# Designing an antibody Fv against human C1q-like protein 4

The target was the C1q domain of human complement C1q-like protein 4: GYVPRIAFYAGLRRPHEGYEVLRFDDVVTNVGNAYEAASGKFTCPMPGVYFFAYHVLMRGGDGTSMWADLMKNGQVRASAIAQDADQNYDYASNSVILHLDVGDEVFIKLDGGKVHGGNTNKYSTFSGFIIYPD

The starting antibody Fv: VH: EVQLVESGGGLVQPGGSLRLSCAASGFTFSRNYMNWVRQAPGKGLEWVGQISKKRGSYTTHYAESVKGRFTISRDDSKNSLYLQMNSLKTEDTAVYYCARGDLTTYLGMDYWGQGTTVTVSS VL: DIVMTQTPLSLSVTPGQPASISCKSSQSLTVLDGDNLLNWVLQKPGQSPQRLIYEASKRHSGVPDRFSGSGSGTDFTLKISRVEAEDVGVYYCMQDKSSYTFGQGTKLEIK

Backbone model:
Amino acid sequence: GYVPRIAFYAGLRRPHEGYEVLRFDDVVTNVGNAYEAASGKFTCPMPGVYFFAYHVLMRGGDGTSMWADLMKNGQVRASAIAQDADQNYDYASNSVILHLDVGDEVFIKLDGGKVHGGNTNKYSTFSGFIIYPD
Amino acid sequence: EVQLVESGGGLVQPGGSLRLSCAASGFTFSRNYMNWVRQAPGKGLEWVGQISKKRGSYTTHYAESVKGRFTISRDDSKNSLYLQMNSLKTEDTAVYYCARGDLTTYLGMDYWGQGTTVTVSS
Amino acid sequence: DIVMTQTPLSLSVTPGQPASISCKSSQSLTVLDGDNLLNWVLQKPGQSPQRLIYEASKRHSGVPDRFSGSGSGTDFTLKISRVEAEDVGVYYCMQDKSSYTFGQGTKLEIK
Repeated sequence: GYVPRIAFYAGLRRPHEGYEVLRFDDVVTNVGNAYEAASGKFTCPMPGVYFFAYHVLMRGGDGTSMWADLMKNGQVRASAIAQDADQNYDYASNSVILHLDVGDEVFIKLDGGKVHGGNTNKYSTFSGFIIYPD
Repeated sequence: EVQLVESGGGLVQPGGSLRLSCAASGFTFSRNYMNWVRQAPGKGLEWVGQISKKRGSYTTHYAESVKGRFTISRDDSKNSLYLQMNSLKTEDTAVYYCARGDLTTYLGMDYWGQGTTVTVSS
Repeated sequence: DIVMTQTPLSLSVTPGQPASISCKSSQSLTVLDGDNLLNWVLQKPGQSPQRLIYEASKRHSGVPDRFSGSGSGTDFTLKISRVEAEDVGVYYCMQDKSSYTFGQGTKLEIK
């Protein structure tokens, strides 16, 4: 039989900066409708073990850094950093495996810096899916 | 309201040392990059250096004219920024300003202090 | 190093008349998402510098709307639509794409 159908994949259309939640609104996949583009948050619809990954393209600026945190509710569960010494754009990425209960929220939040948008080019992305239901 | 108050300026001989302080209030100091900028008498503005925040490991960057002689540090528990100036030269004579980096991007300087005067002469 | 060149270096304006200051950079200040990393700073007589414009065209909080910034790439302009007595001072452009460098300054005076 199939694992429950919960999976999403979304890109980032607009630049983000500072301490914002990244609102990945270029939704390509949203099976199970657990990802909400308006908030940028995945809300767990059934308890289980989930995989998440994110890739964030930093907008450059000499001497700047960008921190992107994967949040579970109010707590950081993974961090990614990109640092620009010479005006190049850099990627920061990380991935996690998390047990979630119904209503747990997972999202990407900046802790300083600036993220390049990209319209529909999917330079920055956020994705996840259920591995095992409880 | 944001306030930045520099202190520690004075008269010093070439080759000497001086330490400047900048007291910050009215904002969450630990979240901002901080800058030093100077202005020689009758001249324009010159950026001196920058220090990142704690999560950025307090990394510093300097203008070439001061690299190796000046050291920027900060104490977030005291909301204070410091500039240690060593091997001073007459061309270091200036008003020194501390300036706050933009809260969201760390680029630019959105608020400036009143300045403190350093005079390097024999 | 990105060199910033301002013109004119001095400007005398009759109150109520417009003023325009040009700033050119030795390298493009445009980044991939279209932003231009150019600032304008005013230093009034006897005062510390204050931010006017960032990202070429965005006014800092509290800056009157008679101040406007424009331009892209290497060419930027600060305009004051109607100069007032309080606008006297030295105007600096500053790039923040690669370190920070200032233009030479433009001294604005009232005729």

The site consisted mostly of target loops, around Y19, R59, Y89 and K114, beside strands carrying W67, D69 and D111. Binder residues are marked heavy or light, and unmarked residues are the target's. Numbering runs sequentially along each chain. All structures and effects came from computation, not experiment. Each round was compared with the best design so far, called the reference.

1. Heavy K53I/L103Y/T104S produced tighter predicted binding and became the reference. Heavy I53 still lay against W67, though lysine's hydrogen bond to the D111 backbone was gone. Heavy Y103 packed against Y19, which leucine had only grazed, and bonded to it through its own backbone. Heavy S104 moved its backbone hydrogen bond from G18 to G113. Aromatic pairing plausibly helped, but no replacement was isolated.

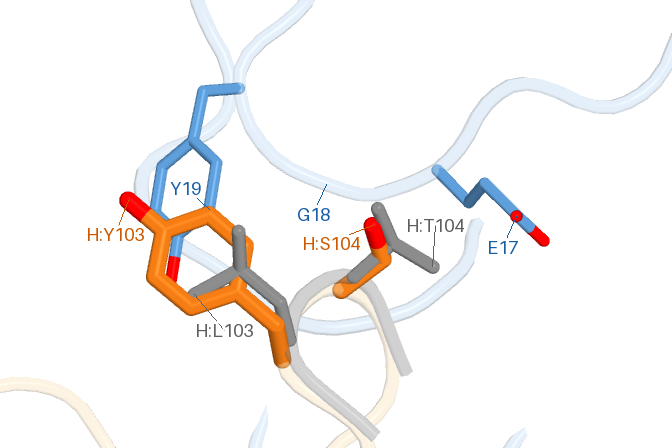
Heavy T104S/L103Y near E17, G18 and Y19, with old side chains gray, new ones orange and target residues blue. Only one of the repeated predictions is pictured each time, with dashes for its possible hydrogen bonds; some don't hold up in repeat predictions, and the text doesn't count them.

2. With light V31G/N36T/L37F, modelled binding held about steady, and the reference stayed. Light G31 gave up valine's contact with R59, while the larger light F37 settled against that arginine, perhaps an even trade. Light position 36 had no stable target contact before or after.

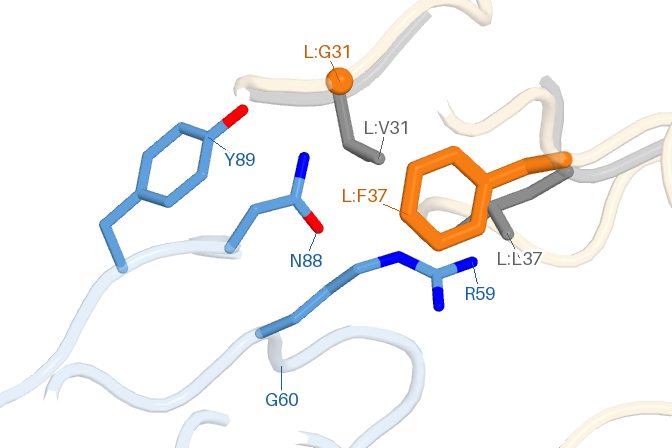
Light L37F/V31G near R59, G60, N88 and Y89.

3. The light V31G/L37F variant was predicted to bind better and became the reference. Light G31 again let go of R59, while light F37 lay against R59 and G60, where a flat ring may fit better than leucine. Only light N36T separated this design from round 2, so that replacement apparently cancelled the gain by some indirect route.

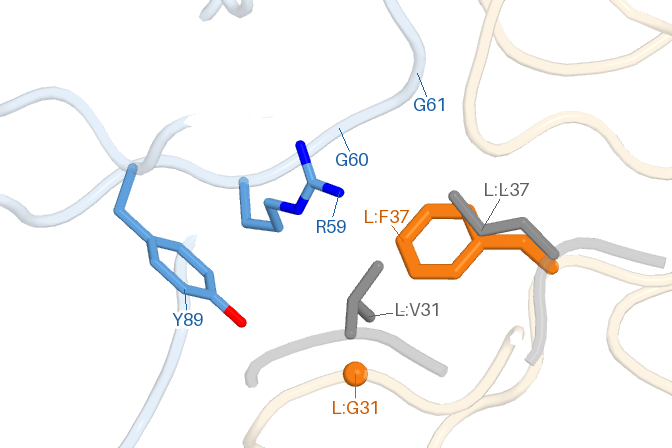
Light L37F/V31G near R59, G60, G61 and Y89.

4. Adding heavy L107E and light D33S/D35Y made computed binding weaker, and they were dropped. Heavy E107 gained a salt bridge to K114 as light Y35 lost one. Light S33 kept the hydrogen bond to the G117 backbone but surrendered aspartate's contacts with P15 and H116. The relocated charge apparently did not repay these losses.

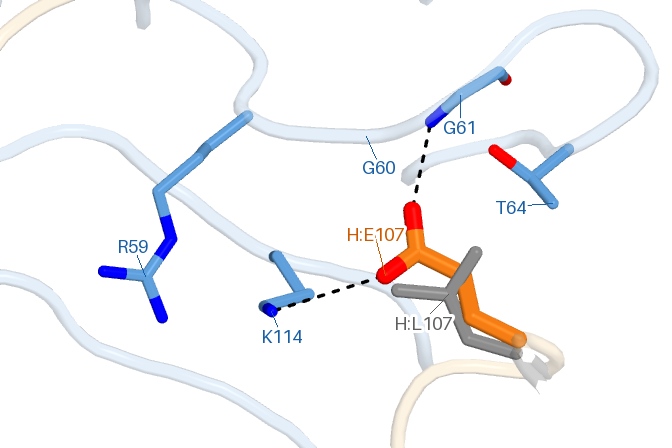
Heavy L107E near R59, G60, G61, T64 and K114.

5. The predicted affinity of heavy Y33L/R55L/S104H trailed the reference's by a wide margin. No reliable pose emerged, so only the old contacts offered clues. Heavy Y33 had hydrogen-bonded to the S65 backbone, and heavy R55 had formed salt bridges with D69 and D111. Leucine side chains can do neither.

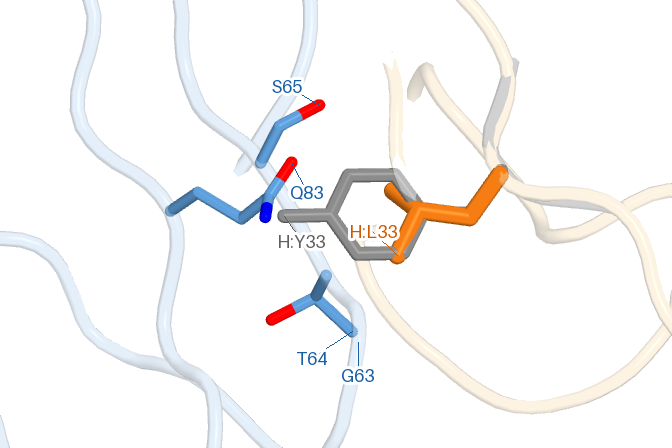
Heavy Y33L near G63, T64, S65 and Q83, with the old binder overlaid on the new pose.

6. Heavy Q50N with light D33P produced far weaker predicted binding, and the complex could not be placed with confidence. Heavy Q50 had only brushed the target, whereas light D33 had hydrogen-bonded to H116 and the G117 backbone. Proline removes the carboxylate and constrains the loop, making it the likelier, though unproven, cause.

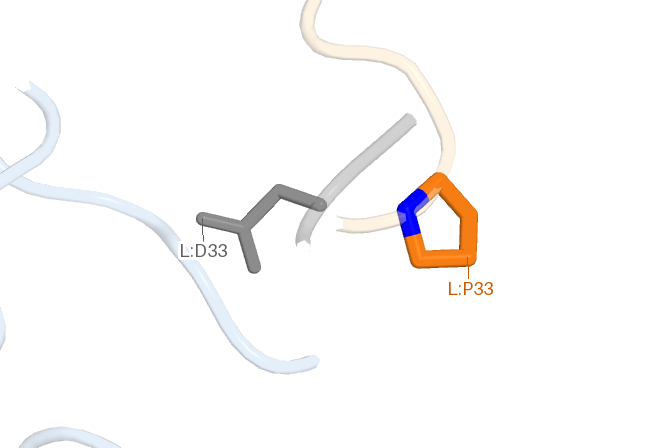
Light D33P, with the old binder overlaid on the new pose.

7. With heavy Y103L/T105G and light K97L, modelled binding weakened sharply. Heavy L103 still touched Y19 but lost its backbone hydrogen bond, and heavy G105 had no side chain to rest on E17. Light L97 kept the backbone bond to D62, so the heavy loop seemed the likelier source of trouble.

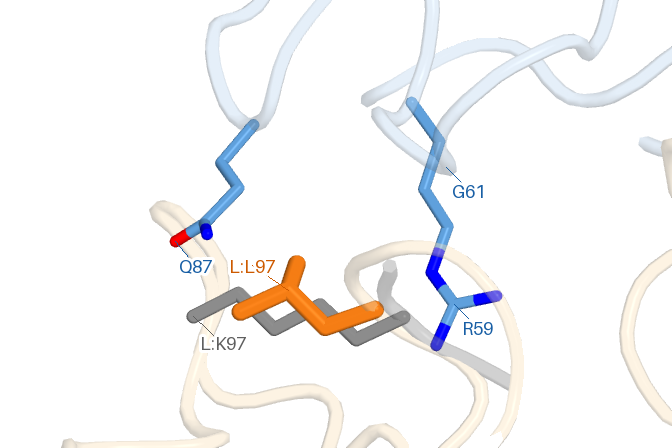
Light K97L near R59, G61 and Q87.

8. The light K97Y variant was predicted to bind slightly better and became the reference. Lysine had held a positive charge close to the likewise positive R59. Tyrosine removed that charge, preserved the backbone bond to D62 and packed against N88. Less repulsion, extra packing or both could explain the small gain.

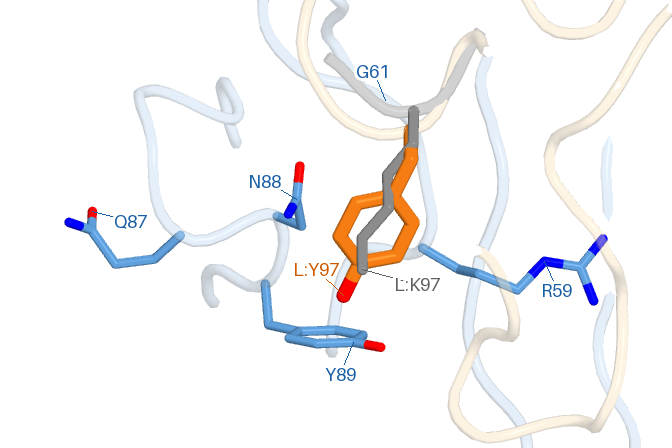
Light K97Y near R59, G61, Q87, N88 and Y89.

9. Adding light D33I made computed binding much weaker. The aspartate had formed a salt bridge with R59 and hydrogen bonds to H116 and the G117 backbone. Isoleucine instead nestled against Y89, H116 and Y123. As the only replacement, it suggested that hydrophobic packing could not stand in for this polar network.

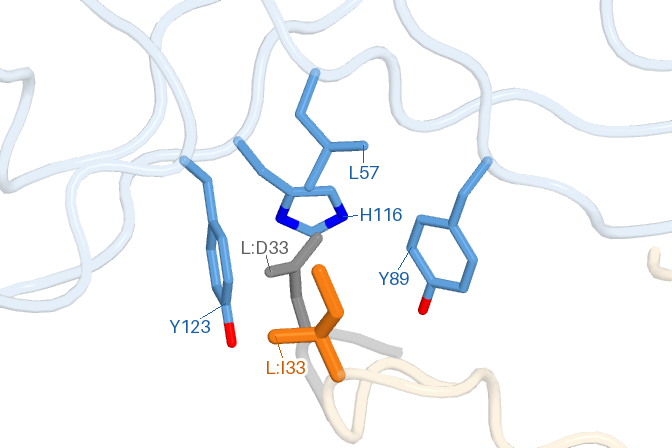
Light D33I near L57, Y89, H116 and Y123, with the old binder overlaid on the new pose.

10. The expected affinity of heavy Q50N with light G31I/D96Y fell far below the reference's. All three original residues had only skimmed the target, and the variant yielded no trustworthy pose. Added light-chain bulk may have disturbed the loops, but the contacts did not explain the loss.

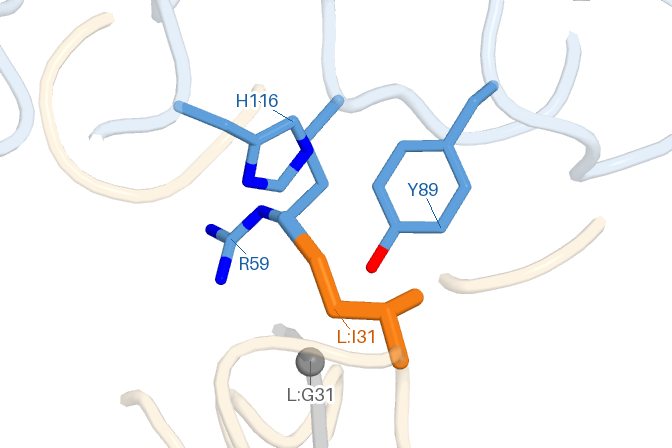
Light G31I near R59, Y89 and H116.

11. Heavy G56V with light Y97M/S98M produced much weaker predicted binding, with no dependable pose. The light Y97 ring that had met N88 was gone, while heavy G56 and light S98 had been marginal contacts. Valine may have resisted a backbone shape that glycine allowed, though the cause remained unresolved.

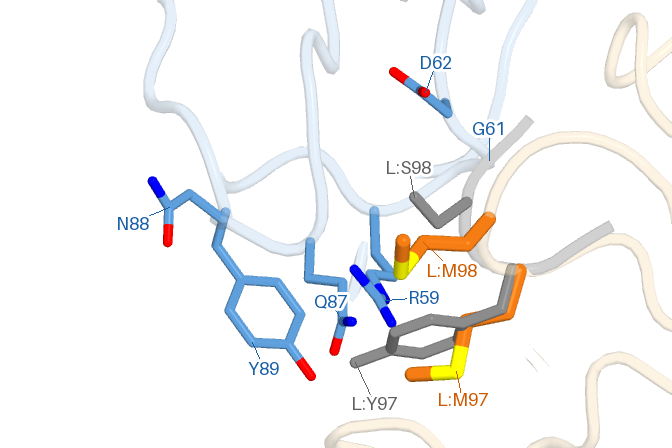
Light Y97M/S98M near R59, G61, D62, Q87, N88 and Y89.

12. With heavy N32D/T105S, modelled binding weakened greatly, and the pose shifted. Heavy T105 had packed against E17 and K114, which serine, a methyl group smaller, scarcely reached. Heavy position 32 made no lasting target contact in either form, but its new charge could have acted indirectly.

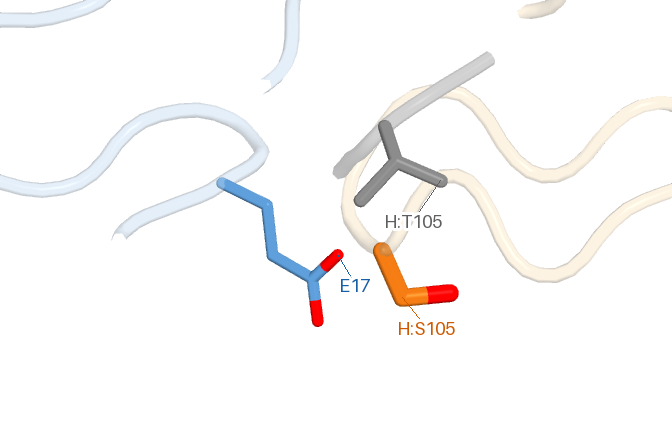
Heavy T105S near E17, with the old binder overlaid on the new pose.

13. The variant with heavy Y103L and light Y97K was predicted to bind less well. Light K97 lost the packing against N88, undoing round 8. Heavy L103 retained both its contact and its backbone bond with Y19, so any cost there may reflect leucine's smaller, nonaromatic surface.

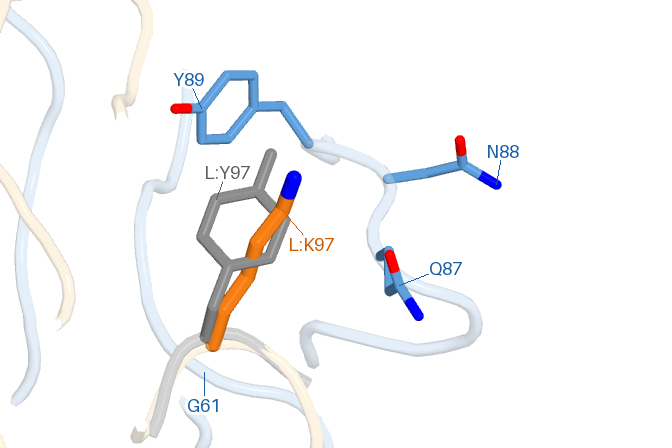
Light Y97K near G61, Q87, N88 and Y89.

14. Adding heavy T105Y/L107I and light Y97K made computed binding far weaker. Heavy Y105 left E17 for R59, heavy I107 kept leucine's contacts with G61 and T64, and light K97 still reached N88. Elsewhere, hydrogen bonds from heavy Y33 to S65 and heavy Y103 to Y19 disappeared, suggesting that the new contacts came at the expense of the surrounding fit.

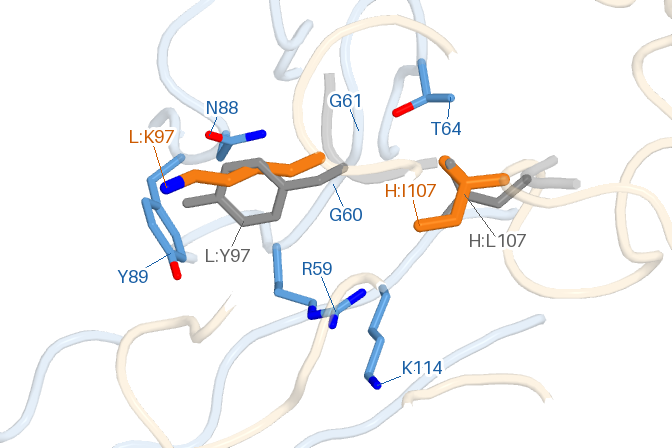
Light Y97K and heavy L107I near R59, G60, G61, T64, N88, Y89 and K114.

15. The predicted affinity of heavy Y33W/S104H with light G31V lagged far behind the reference's. Heavy W33 covered G63, T64 and S65 but lacked tyrosine's hydrogen bonds to S65. Heavy H104 added packing against G18 and Y19, as did light V31 against R59, N88 and H116. Meanwhile, heavy I53 and heavy Y106 came away from W67, perhaps displaced by the combined bulk.

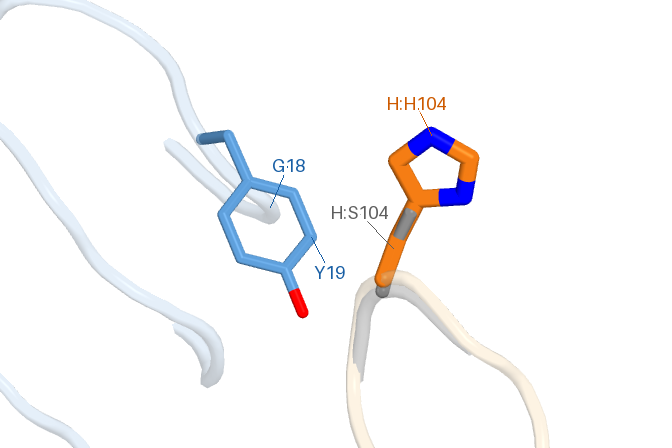
Heavy S104H near G18 and Y19.

The best design came from round 8 and carried heavy K53I/L103Y/T104S and light V31G/L37F/K97Y. It was predicted to bind far better than the start, with moderate confidence in its modelled interface.

Its sequence: VH: EVQLVESGGGLVQPGGSLRLSCAASGFTFSRNYMNWVRQAPGKGLEWVGQISIKRGSYTTHYAESVKGRFTISRDDSKNSLYLQMNSLKTEDTAVYYCARGDYSTYLGMDYWGQGTTVTVSS VL: DIVMTQTPLSLSVTPGQPASISCKSSQSLTGLDGDNFLNWVLQKPGQSPQRLIYEASKRHSGVPDRFSGSGSGTDFTLKISRVEAEDVGVYYCMQDYSSYTFGQGTKLEIK

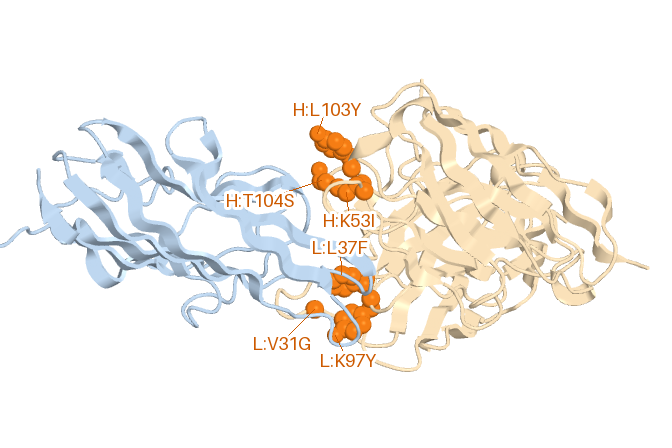
The final complex, with the target pale blue, the binder pale orange and side chains that differ from the start as orange spheres.

The predictions favored matching the target's charges. The clearest case was aspartate at light 33, facing R59, H116 and G117. Evidence from combined replacements also supported light D35 beside R59 and K114, and heavy R55 against D69 and D111.

Aromatic rings were favored at heavy 103 against Y19, light 37 over G60 and light 97 beside N88, although only the last was tested alone. The preferred design also used heavy Y33 to hydrogen-bond with S65, heavy I53 and heavy Y106 to cover W67, and heavy T105 and heavy L107 for close packing. Heavy 104 and light 31 stayed small.

The predictions argued against a hydrophobic residue at light 33, mildly against lysine at light 97, and more tentatively against resizing heavy T105 or replacing heavy Y33. Extra packing was generally disfavored when it cost established hydrogen bonds or salt bridges.